Antibody Fv variants against a cyanobacterial (2Fe-2S) ferredoxin domain-containing protein

An arginine flanked by proline and phenylalanine, near the end of the target sequence, meets both chains of the starting antibody. The target is a (2Fe-2S) ferredoxin domain-containing protein from Cyanobacteriota, possibly just one domain of it.

Target sequence: MESSRQVLVCQYVNCQSSGSEAVLSAFRANPVAGVEVVASECQGQCSVGPTVRVLPDETWYCRVKPEDVIEIVDHHLWDGKPVERLLHPRFHPKF

Starting Fv: VH: EVQLVQSGAEVKKPGSSVKVSCKASGGTATISFVSWVRQAPGQGLEWMGVIDVNKGLTNYAQKFQGRVTITADESTSTAYMELSSLRSEDTAVYYCARLNIGYSPENMGDYWGQGTLVTVSS VL: NFMLTQPHSVSESPGKTVTISCTRSSGSIERFYAQWYQQRPGSAPTTVIYDNSDRASGVPDRFSGSIDSSSNSASLTISGLKTEDEADYYCQSYDDNVALWVFGGGTKLTVL

Here is the predicted structure of the unmutated complex.
Amino acid sequence: MESSRQVLVCQYVNCQSSGSEAVLSAFRANPVAGVEVVASECQGQCSVGPTVRVLPDETWYCRVKPEDVIEIVDHHLWDGKPVERLLHPRFHPKF
Amino acid sequence: EVQLVQSGAEVKKPGSSVKVSCKASGGTATISFVSWVRQAPGQGLEWMGVIDVNKGLTNYAQKFQGRVTITADESTSTAYMELSSLRSEDTAVYYCARLNIGYSPENMGDYWGQGTLVTVSS
Amino acid sequence: NFMLTQPHSVSESPGKTVTISCTRSSGSIERFYAQWYQQRPGSAPTTVIYDNSDRASGVPDRFSGSIDSSSNSASLTISGLKTEDEADYYCQSYDDNVALWVFGGGTKLTVL
């Protein structure tokens, strides 16, 4: 069936200079059923890149490194628990 | 384009309460979080608290804990801030502000209401 | 909780460059997410810079933002200063532990 969730990995030049190509590759090497990994254009947050956005969740991760990808896959994509240390605080207030 | 429209100015007596509304209209952005910020005359900006509109969860600045209540009505796209036990130092312009979730490159800033002047005088 | 400290006022002549500082009392630099707001008299604040150095839509490129790890500070720089840049400027960021909004005290920019 079709993907119900997308992981957008920003590939704009500022994010690429921060290593987002390796982040994209790491996500693609760790597929999750129902999840489409998408190379995206600028999403406006490149100064704190590499940025990763999960839809339809509207989760914004910043400063993502390739070694963080396994944690996002296991905790967020499989278990539904966003990785809090990587959340962008402007989009994700704490309560 | 999202607009935040606040209720009109109010004059209150010390010891009373005020409830300011902030209605969102227009645009395609999903409203999830609304912050309240105040500014006393000639003073700086002061954050009061935030609500998650969908879950009803709130977090308040320590200074206002116990006097502020922030609520929201999803059906009317309206957030509210109520401040009780008013004193003269609560005289300020009260702003609502929210982040544009559902990002579009054209809408990267926070949206701010026009402000609501609350005057506390005897 | 941490504090953001700004100079109370700065002034400079048209065409020149001004820098407004915003010093954070504590926190790790990699968790410093600075926003800058411009507020003209009688108006609500508007975003100039978000995420340390990103310009908000419609903001001219003579406005720039940066952070500096050695001083634990953010800076707003306005080059080619114009009289319409005269306003109050606030920095804002988040407490590392709770992600609550923290504002600097504000800086009045005078263009003479």
């Amino acid at each position: 069936m079709e993907s119900s969730r997308q992981v957008l990995v920003c590939q704009y030049v500022n994010c690429q200079s921060s290593g987002s190509e390796a982040v994209l590759s790491a996500f693609r090497a760790n597929p999750v059923a129902g999840v489409e990994v998408v190379a995206s254009e600028c999403q406006g947050q490149c100064s704190v890149g590499p940025t990763v956005r999960v839809l339809p969740d509207e989760t914004w991760y910043c400063r993502v490194k390739p070694e963080d990808v396994i944690e996002i896959v296991d905790h967020h994509l499989w278990d539904g628990k966003p990785v809090e240390r990587l959340l962008h605080p402007r989009f994700h207030p704490k309560f | 384009e999202v607009q935040l429209v606040q209720s009109g100015a109010e004059v209150k007596k010390p010891g009373s309460s005020v409830k300011v509304s902030c209605k969102a209209s227009g645009g395609t952005a999903t409203i999830s979080f609304v912050s309240w910020v105040r500014q006393a005359p000639g003073q700086g900006l002061e954050w009061m608290g935030v609500i998650d509109v969908n879950k009803g969860l709130t977090n308040y600045a320590q200074k206002f804990q116990g006097r502020v209540t922030i609520t929201a009505d999803e059906s009317t796209s309206t957030a509210y801030m109520e401040l009780s036990s008013l004193r003269s130092e609560d005289t300020a312009v009260y702003y609502c502000a929210r982040l544009n979730i559902g990002y579009s490159p054209e809408n990267m800033g926070d949206y701010w209401g026009q402000g609501t002047l609350v005057t506390v005088s005897s | 909780n941490f504090m953001l400290t700004q100079p109370h006022s700065v002034s400079e002549s048209p065409g020149k460059t001004v820098t407004i500082s915003c010093t954070r009392s504590s926190g790790s630099i990699e968790r410093f997410y600075a926003q800058w707001y411009q507020q003209r008299p009688g108006s609500a604040p508007t975003t100039v810079i978000y995420d340390n150095s990103d310009r908000a839509s419609g903001v001219p490129d003579r406005f720039s933002g940066s952070i500096d790890s050695s001083s634990n500070s953010a800076s707003l720089t306005i080059s080619g200063l114009k009289t319409e840049d005269e306003a109050d400027y606030y920095c804002q960021s988040y407490d590392d532990n709770v992600a609550l909004w923290v504002f600097g005290g504000g800086t009045k920019l005078t263009v003479l």

Numbering runs sequentially along each chain and follows no antibody scheme, and the arginine is target Arg90. Every structure and effect here is predicted, with no input from binding measurements. Each candidate is built from, and compared with, the incumbent, meaning the best design so far.

1. Light-chain p.Gln35Trp and p.Asp51Leu together are expected to hurt, and the starting design remains the incumbent. In CDR-L1, tryptophan rests against target Arg90 as glutamine does. In CDR-L2, leucine keeps contact with target Val48 and His88 and adds Pro89, but gives up the aspartate's hydrogen bond to His88 and salt bridge to Arg90. CDR-L1 also loses hydrogen bonds to target Arg63 and Arg85. Added bulk may disturb the light chain's seating, though either mutation could be responsible.

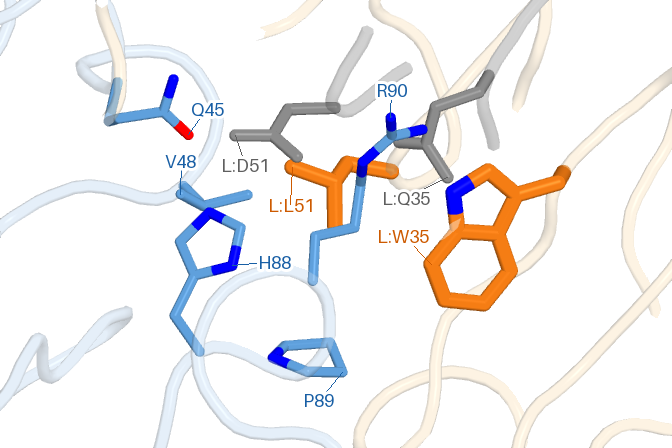
Light-chain p.Asp51Leu and p.Gln35Trp, with old side chains gray, new ones orange, and target Gln45, Val48, His88, Pro89 and Arg90 blue. Throughout, dashed lines are the polar contacts of just the one model drawn; the description keeps to bonds found in a majority of the models.

2. With heavy-chain p.Asp52Asn and light-chain p.Tyr94Ile, predicted affinity is higher, and both enter the incumbent. The CDR-H2 residue still lies against target Phe95, and the CDR-L3 residue against target Pro89 and Arg90. Light-chain Phe32 now reaches that proline and light-chain Gln92 hydrogen-bonds to the arginine, although bonds to target Arg63, Arg85 and Lys94 disappear. A neutral amide may suit the phenyl ring, or the smaller isoleucine may let its neighbours approach.

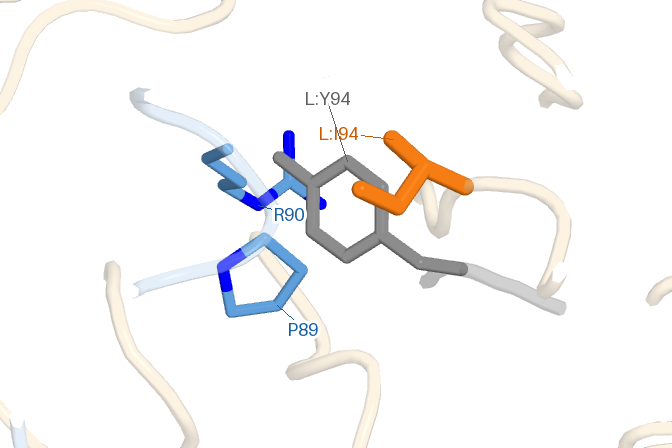
Light-chain p.Tyr94Ile beside target Pro89 and Arg90.

3. Heavy-chain p.Asn100Gln leaves computed binding about level and is not kept. The CDR-H3 asparagine has no steady partner, and the longer glutamine only grazes target Phe91. Heavy-chain Tyr103 also gains contact with that ring, without evident benefit. The amide at this position seems to contribute little at either length.

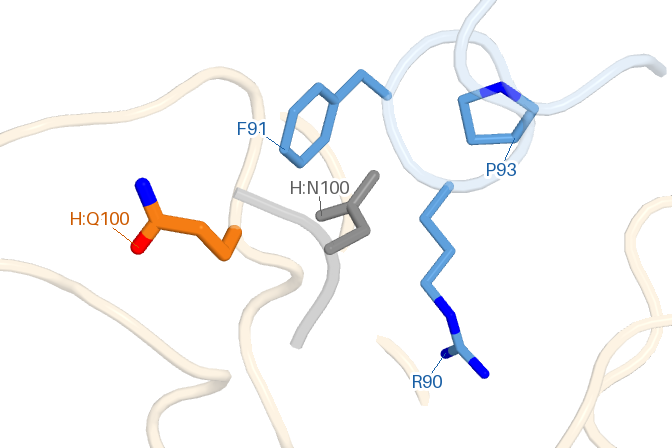
Heavy-chain p.Asn100Gln with target Arg90, Phe91 and Pro93.

4. Light-chain p.Asp96Ser makes the modelled interaction stronger and is carried forward. The CDR-L3 aspartate only brushes target Lys94, whereas serine settles against target Pro89 and forms a main-chain hydrogen bond with the Lys94 backbone. Light-chain Phe32 loses its contact with the proline. Since the new bond joins backbones, the small, uncharged side chain probably helps by letting the loop lie closer.

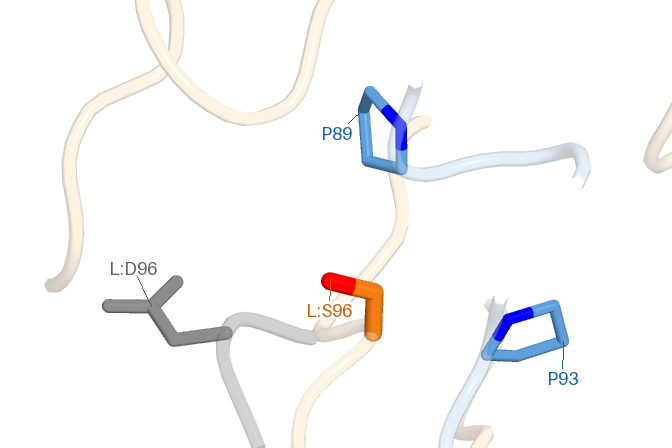
Light-chain p.Asp96Ser near target Pro89 and Pro93, with the old binder laid onto the new pose.

5. Heavy-chain p.Phe33Val and p.Asn52Phe send computed binding sharply down, so the incumbent stands. The CDR-H1 phenylalanine spans target Phe91, Pro93 and Phe95, while valine reaches none of them and merely skims Arg90. The new CDR-H2 ring meets target Pro93 and Phe95, but heavy-chain Val50 loses the latter. Uncovering this nonpolar patch is a plausible cause, although the mutations are not separated here.

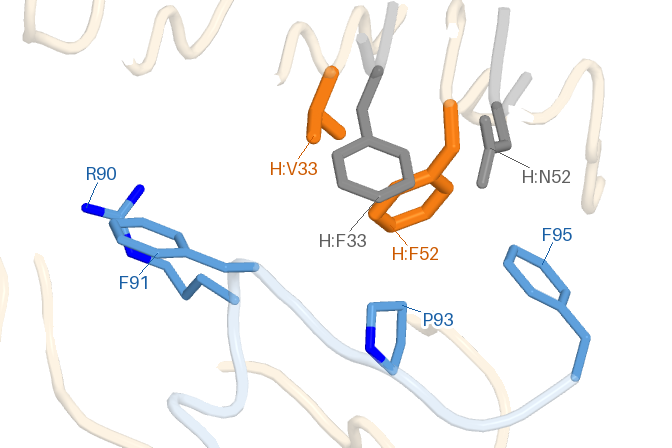
Heavy-chain p.Phe33Val and p.Asn52Phe with target Arg90, Phe91, Pro93 and Phe95.

6. Light-chain p.Ser93Thr with p.Ile94Leu is predicted to be severely damaging and is dropped. Neither residue at light-chain 93 has a steady target contact. Leucine stays on target Arg90 but trades Pro89 for Pro93. Further away, heavy-chain Phe33 leaves target Phe91 and light-chain Asp54 leaves target Ser47. Leucine and isoleucine are the same size, so branching may matter, or threonine's extra methyl may distort CDR-L3.

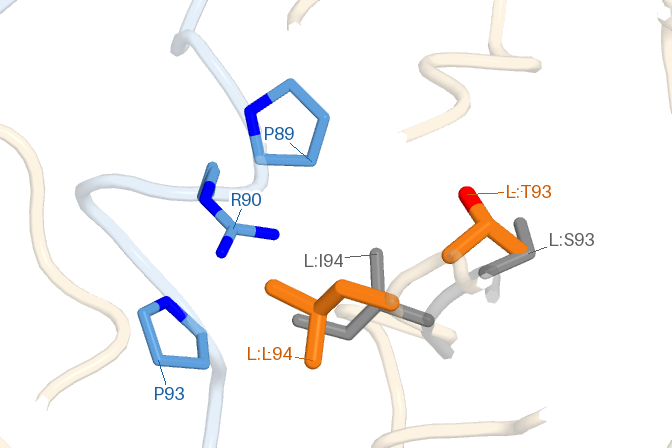
Light-chain p.Ile94Leu and p.Ser93Thr with target Pro89, Arg90 and Pro93.

7. Heavy-chain p.Ile31Arg and p.Asp110Glu are expected to help, and this candidate becomes the incumbent. Neither old residue holds a steady target contact. In CDR-H1, arginine hydrogen-bonds to the backbones of target Glu58 and Phe91, while the CDR-H3 glutamate just reaches target Arg90. Heavy-chain Thr30 gains a bond to target Glu58, and the backbones of heavy-chain Gly102 and Tyr103 bond to target Arg53. The gain could reflect this wider polar network, a longer acid near the target's positive charge, or both.

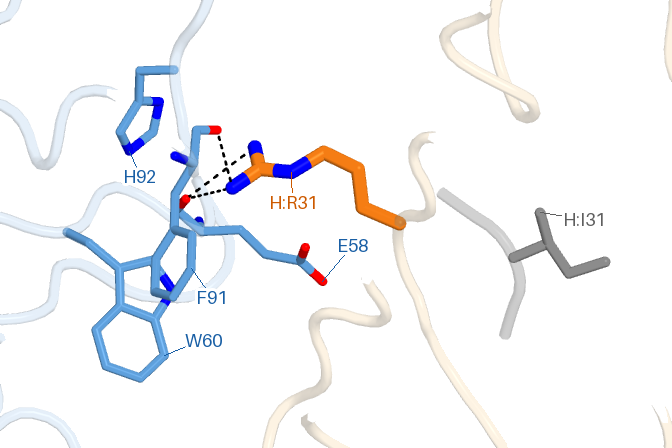
Heavy-chain p.Ile31Arg among target Glu58, Trp60, Phe91 and His92, with the old binder laid onto the new pose.

8. For heavy-chain p.Ile51Thr plus p.Glu110Thr, predicted affinity is lower, and neither is retained. Before and after, the CDR-H2 position sits at the fringe of target Phe95 and the CDR-H3 position at the fringe of target Arg90, so direct contacts explain little. Light-chain Arg31 loses its bonds to the backbones of target Glu84 and Leu87. Removing the negative charge or altering loop support could be the cost.

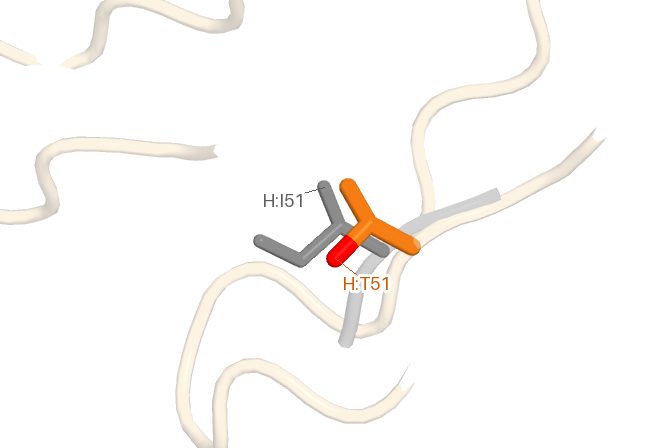
Heavy-chain p.Ile51Thr, with no target residue close enough to be drawn.

9. Heavy-chain p.Arg31Ile and light-chain p.Tyr33Phe are predicted to be tolerated, with no gain to displace the incumbent. Phenylalanine preserves the CDR-L1 contacts with target Val48, Cys62, His88 and Pro89. Isoleucine leans on target Glu58 in place of the arginine's hydrogen bonds, and the CDR-H3 bonds to target Arg53 go too. Those bonds thus appear dispensable, which points indirectly to heavy-chain Glu110 as a contributor in candidate 7.

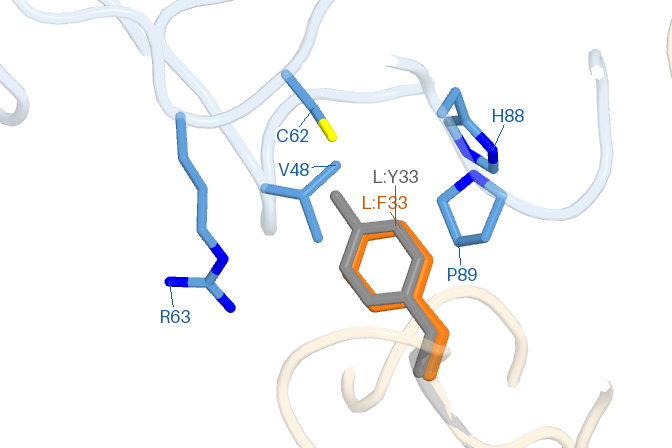
Light-chain p.Tyr33Phe with target Val48, Cys62, Arg63, His88 and Pro89.

10. Under heavy-chain p.Pro105Asn and light-chain p.Ile94Lys, the modelled interaction gets far weaker, and the incumbent holds. The original proline touches target Gln43, and the isoleucine target Pro89 and Arg90. This candidate cannot be placed reliably on the target, so its contacts are unknown. Lysine beside the target arginine could be repulsive, and losing proline could loosen CDR-H3.

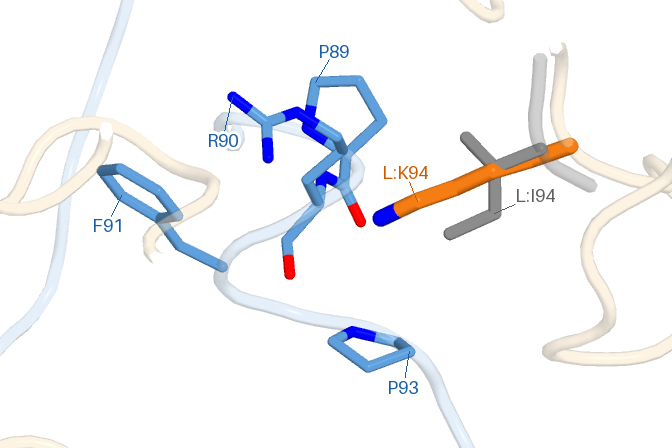
Light-chain p.Ile94Lys laid onto the earlier design's pose, beside target Pro89, Arg90, Phe91 and Pro93.

11. Light-chain p.Asn97Asp and p.Ala99Ile bring computed binding down and are set aside. Aspartate loses the asparagine's faint contact with target Lys94. Isoleucine keeps target Phe95 and adds Pro93, but forfeits the alanine's backbone-to-backbone bond with Lys94. Heavy-chain Phe33 and Leu99 also lose target Phe91 and Arg90, respectively. A bulkier side chain may hold CDR-L3 away from the target's main chain.

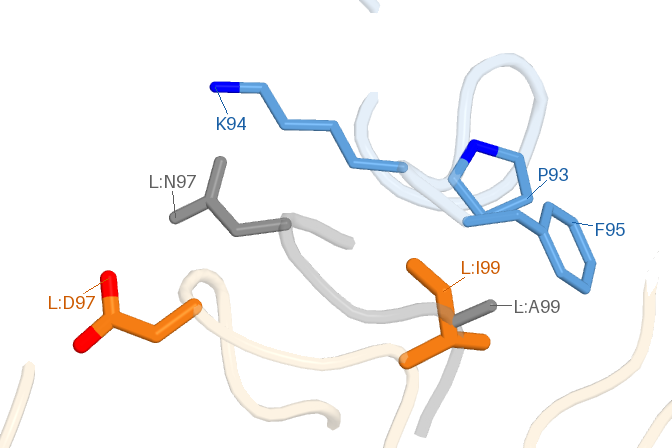
Light-chain p.Ala99Ile and p.Asn97Asp along target Pro93, Lys94 and Phe95.

12. Heavy-chain p.Pro105Tyr with light-chain p.Ala99Ile is expected to hurt badly and is not adopted. Tyrosine spreads from target Gln43 onto Cys42 and Gly44. Isoleucine covers target Pro93, Lys94 and Phe95 but again lacks the backbone bond, and heavy-chain Phe33 again loses target Phe91. Broader contact does not compensate. The steeper fall than in candidate 11 suggests a separate cost to replacing the CDR-H3 proline, perhaps through loop shape.

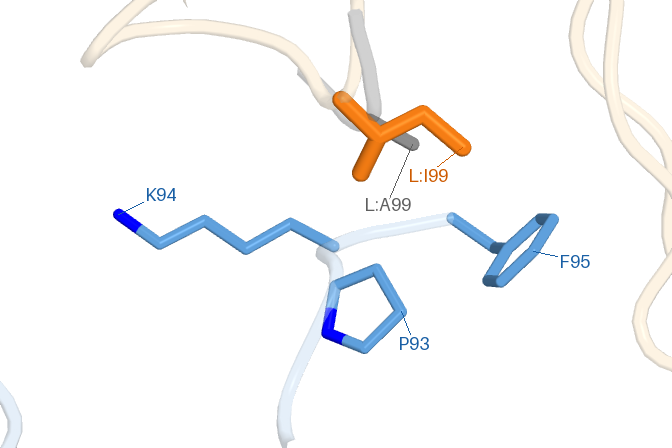
Light-chain p.Ala99Ile beside target Pro93, Lys94 and Phe95.

13. With light-chain p.Tyr33Asn alone, predicted affinity is much lower, so tyrosine stays. Its ring covers target Val48, Cys62, His88 and Pro89, whereas asparagine offers only a hydrogen bond to target Arg63. The pose shifts, and heavy-chain Thr30 and Arg31 lose their hydrogen bonds to the target. A short polar group apparently cannot replace a broad ring that helps seat the whole Fv.

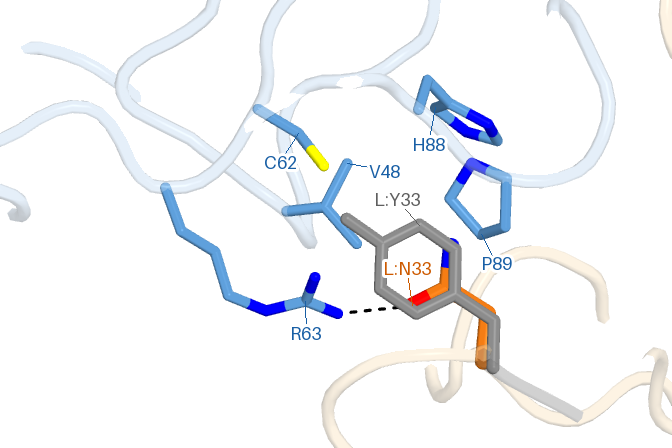
Light-chain p.Tyr33Asn with target Val48, Cys62, Arg63, His88 and Pro89.

14. Heavy-chain p.Asn52Phe and light-chain p.Tyr50His leave the modelled interaction much the same, and the incumbent continues. Phenylalanine lies against target Phe95 as asparagine does. The framework histidine loses tyrosine's bond to the target Gly44 backbone and only skirts Gly44, Gln45 and Arg90. Tolerance of the CDR-H2 ring here makes heavy-chain p.Phe33Val the likelier source of harm in candidate 5.

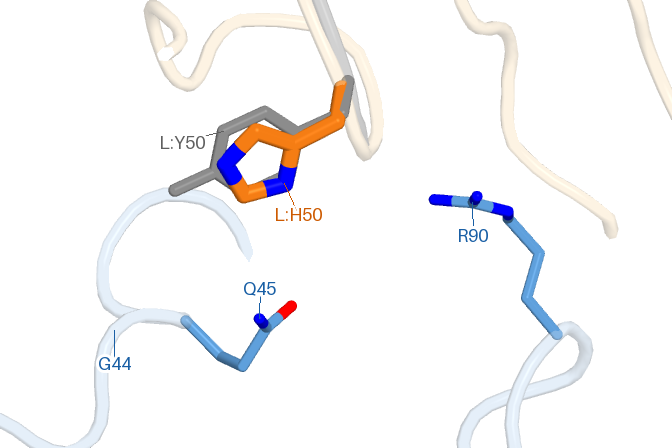
Light-chain p.Tyr50His near target Gly44, Gln45 and Arg90.

15. Heavy-chain p.Arg31Tyr and p.Phe33Met are predicted to be tolerated but no better, and are not carried forward. Tyrosine retains a bond to the target Phe91 backbone, adds one to His92 and rests on Glu58. Methionine covers target Phe91, Pro93 and Phe95 just as phenylalanine does. Set beside valine, this suggests that nonpolar reach matters more than aromaticity at heavy-chain 33.

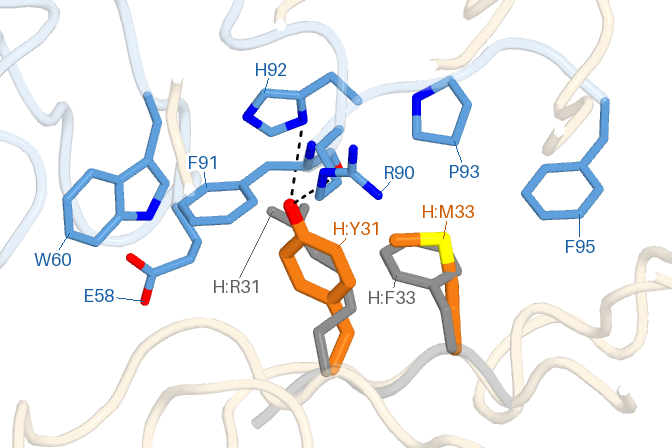
Heavy-chain p.Phe33Met and p.Arg31Tyr with target Glu58, Phe91, His92, Pro93 and Phe95.

16. After heavy-chain p.Tyr103Phe and light-chain p.Ala99Leu, computed binding goes down, leaving the incumbent in place. The CDR-H3 residue keeps its backbone bond to target Arg53 but loses Leu55. Leucine, like isoleucine before it, touches target Pro93 and Phe95 without the backbone bond to Lys94. That recurring loss suggests limited room at light-chain 99, though the heavy-chain mutation may share the cost.

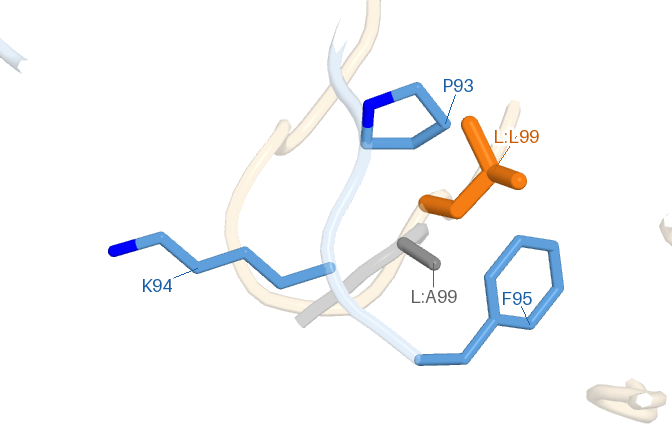
Light-chain p.Ala99Leu beside target Pro93, Lys94 and Phe95.

17. Light-chain p.Tyr33Phe by itself leaves predicted affinity essentially unchanged, and the incumbent keeps tyrosine. The ring still covers target Val48, Cys62, His88 and Pro89, although light-chain Arg31 loses its bond to the target Leu87 backbone. Taken with the asparagine result, this implies that the ring does the work and the hydroxyl is optional.

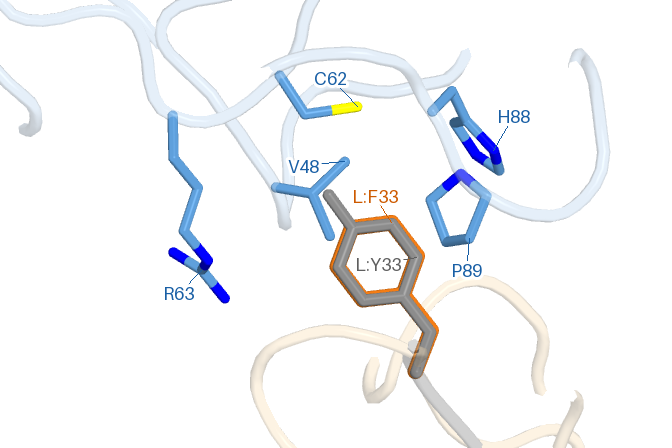
Light-chain p.Tyr33Phe among target Val48, Cys62, Arg63, His88 and Pro89.

18. Light-chain p.Asp51Thr is expected neither to help nor to hurt, and is not kept. Threonine loses the salt bridge to target Arg90 and the contacts with His88, but preserves the backbone hydrogen bond to target Ser47, bonds to Gln45 and touches Val48. The salt bridge therefore looks replaceable when a small polar residue finds other partners, so lost charge alone is an unlikely explanation for candidate 1.

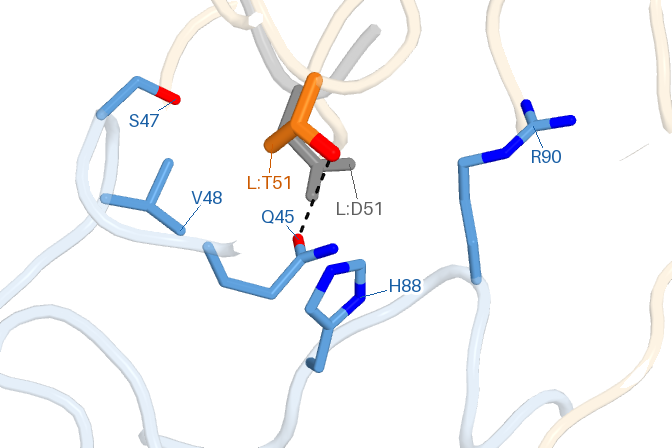
Light-chain p.Asp51Thr with target Gln45, Ser47, Val48, His88 and Arg90.

The best design in the series is candidate 7, carrying heavy-chain p.Ile31Arg, p.Asp52Asn and p.Asp110Glu with light-chain p.Tyr94Ile and p.Asp96Ser. Its predicted binding is far stronger than that of the start, and its interface is modelled with confidence.

Final Fv: VH: EVQLVQSGAEVKKPGSSVKVSCKASGGTATRSFVSWVRQAPGQGLEWMGVINVNKGLTNYAQKFQGRVTITADESTSTAYMELSSLRSEDTAVYYCARLNIGYSPENMGEYWGQGTLVTVSS VL: NFMLTQPHSVSESPGKTVTISCTRSSGSIERFYAQWYQQRPGSAPTTVIYDNSDRASGVPDRFSGSIDSSSNSASLTISGLKTEDEADYYCQSIDSNVALWVFGGGTKLTVL

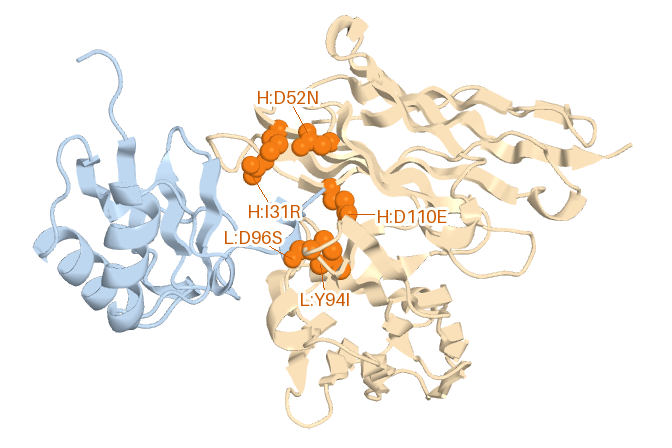
The whole final complex, with the target pale blue, the binder pale orange and side chains that differ from the start as orange spheres.

The predictions favor a binder that covers the nonpolar surfaces on both sides of target Arg90. The clearest need is an aromatic ring, tyrosine or phenylalanine, at light-chain 33 over target Val48, Cys62, His88 and Pro89. Paired mutations also support phenylalanine or methionine at heavy-chain 33 across target Phe91, Pro93 and Phe95, and isoleucine at light-chain 94 against target Pro89 and Arg90.

Along the target's tail they favor small residues, with light-chain Ser96 and Ala99 bonding through their backbones to target Lys94. Heavy-chain Pro105 and Glu110 are worth keeping, though neither is tested alone. Light-chain 51 accepts aspartate or threonine, and heavy-chain 31 and 52 appear to allow varied side chains.

The predictions argue against shortening residue 33 of either chain to a small side chain. With less certainty about individual blame, they also disfavor leucine or lysine at light-chain 94, tryptophan and leucine together at light-chain 35 and 51, and bulk at light-chain 99.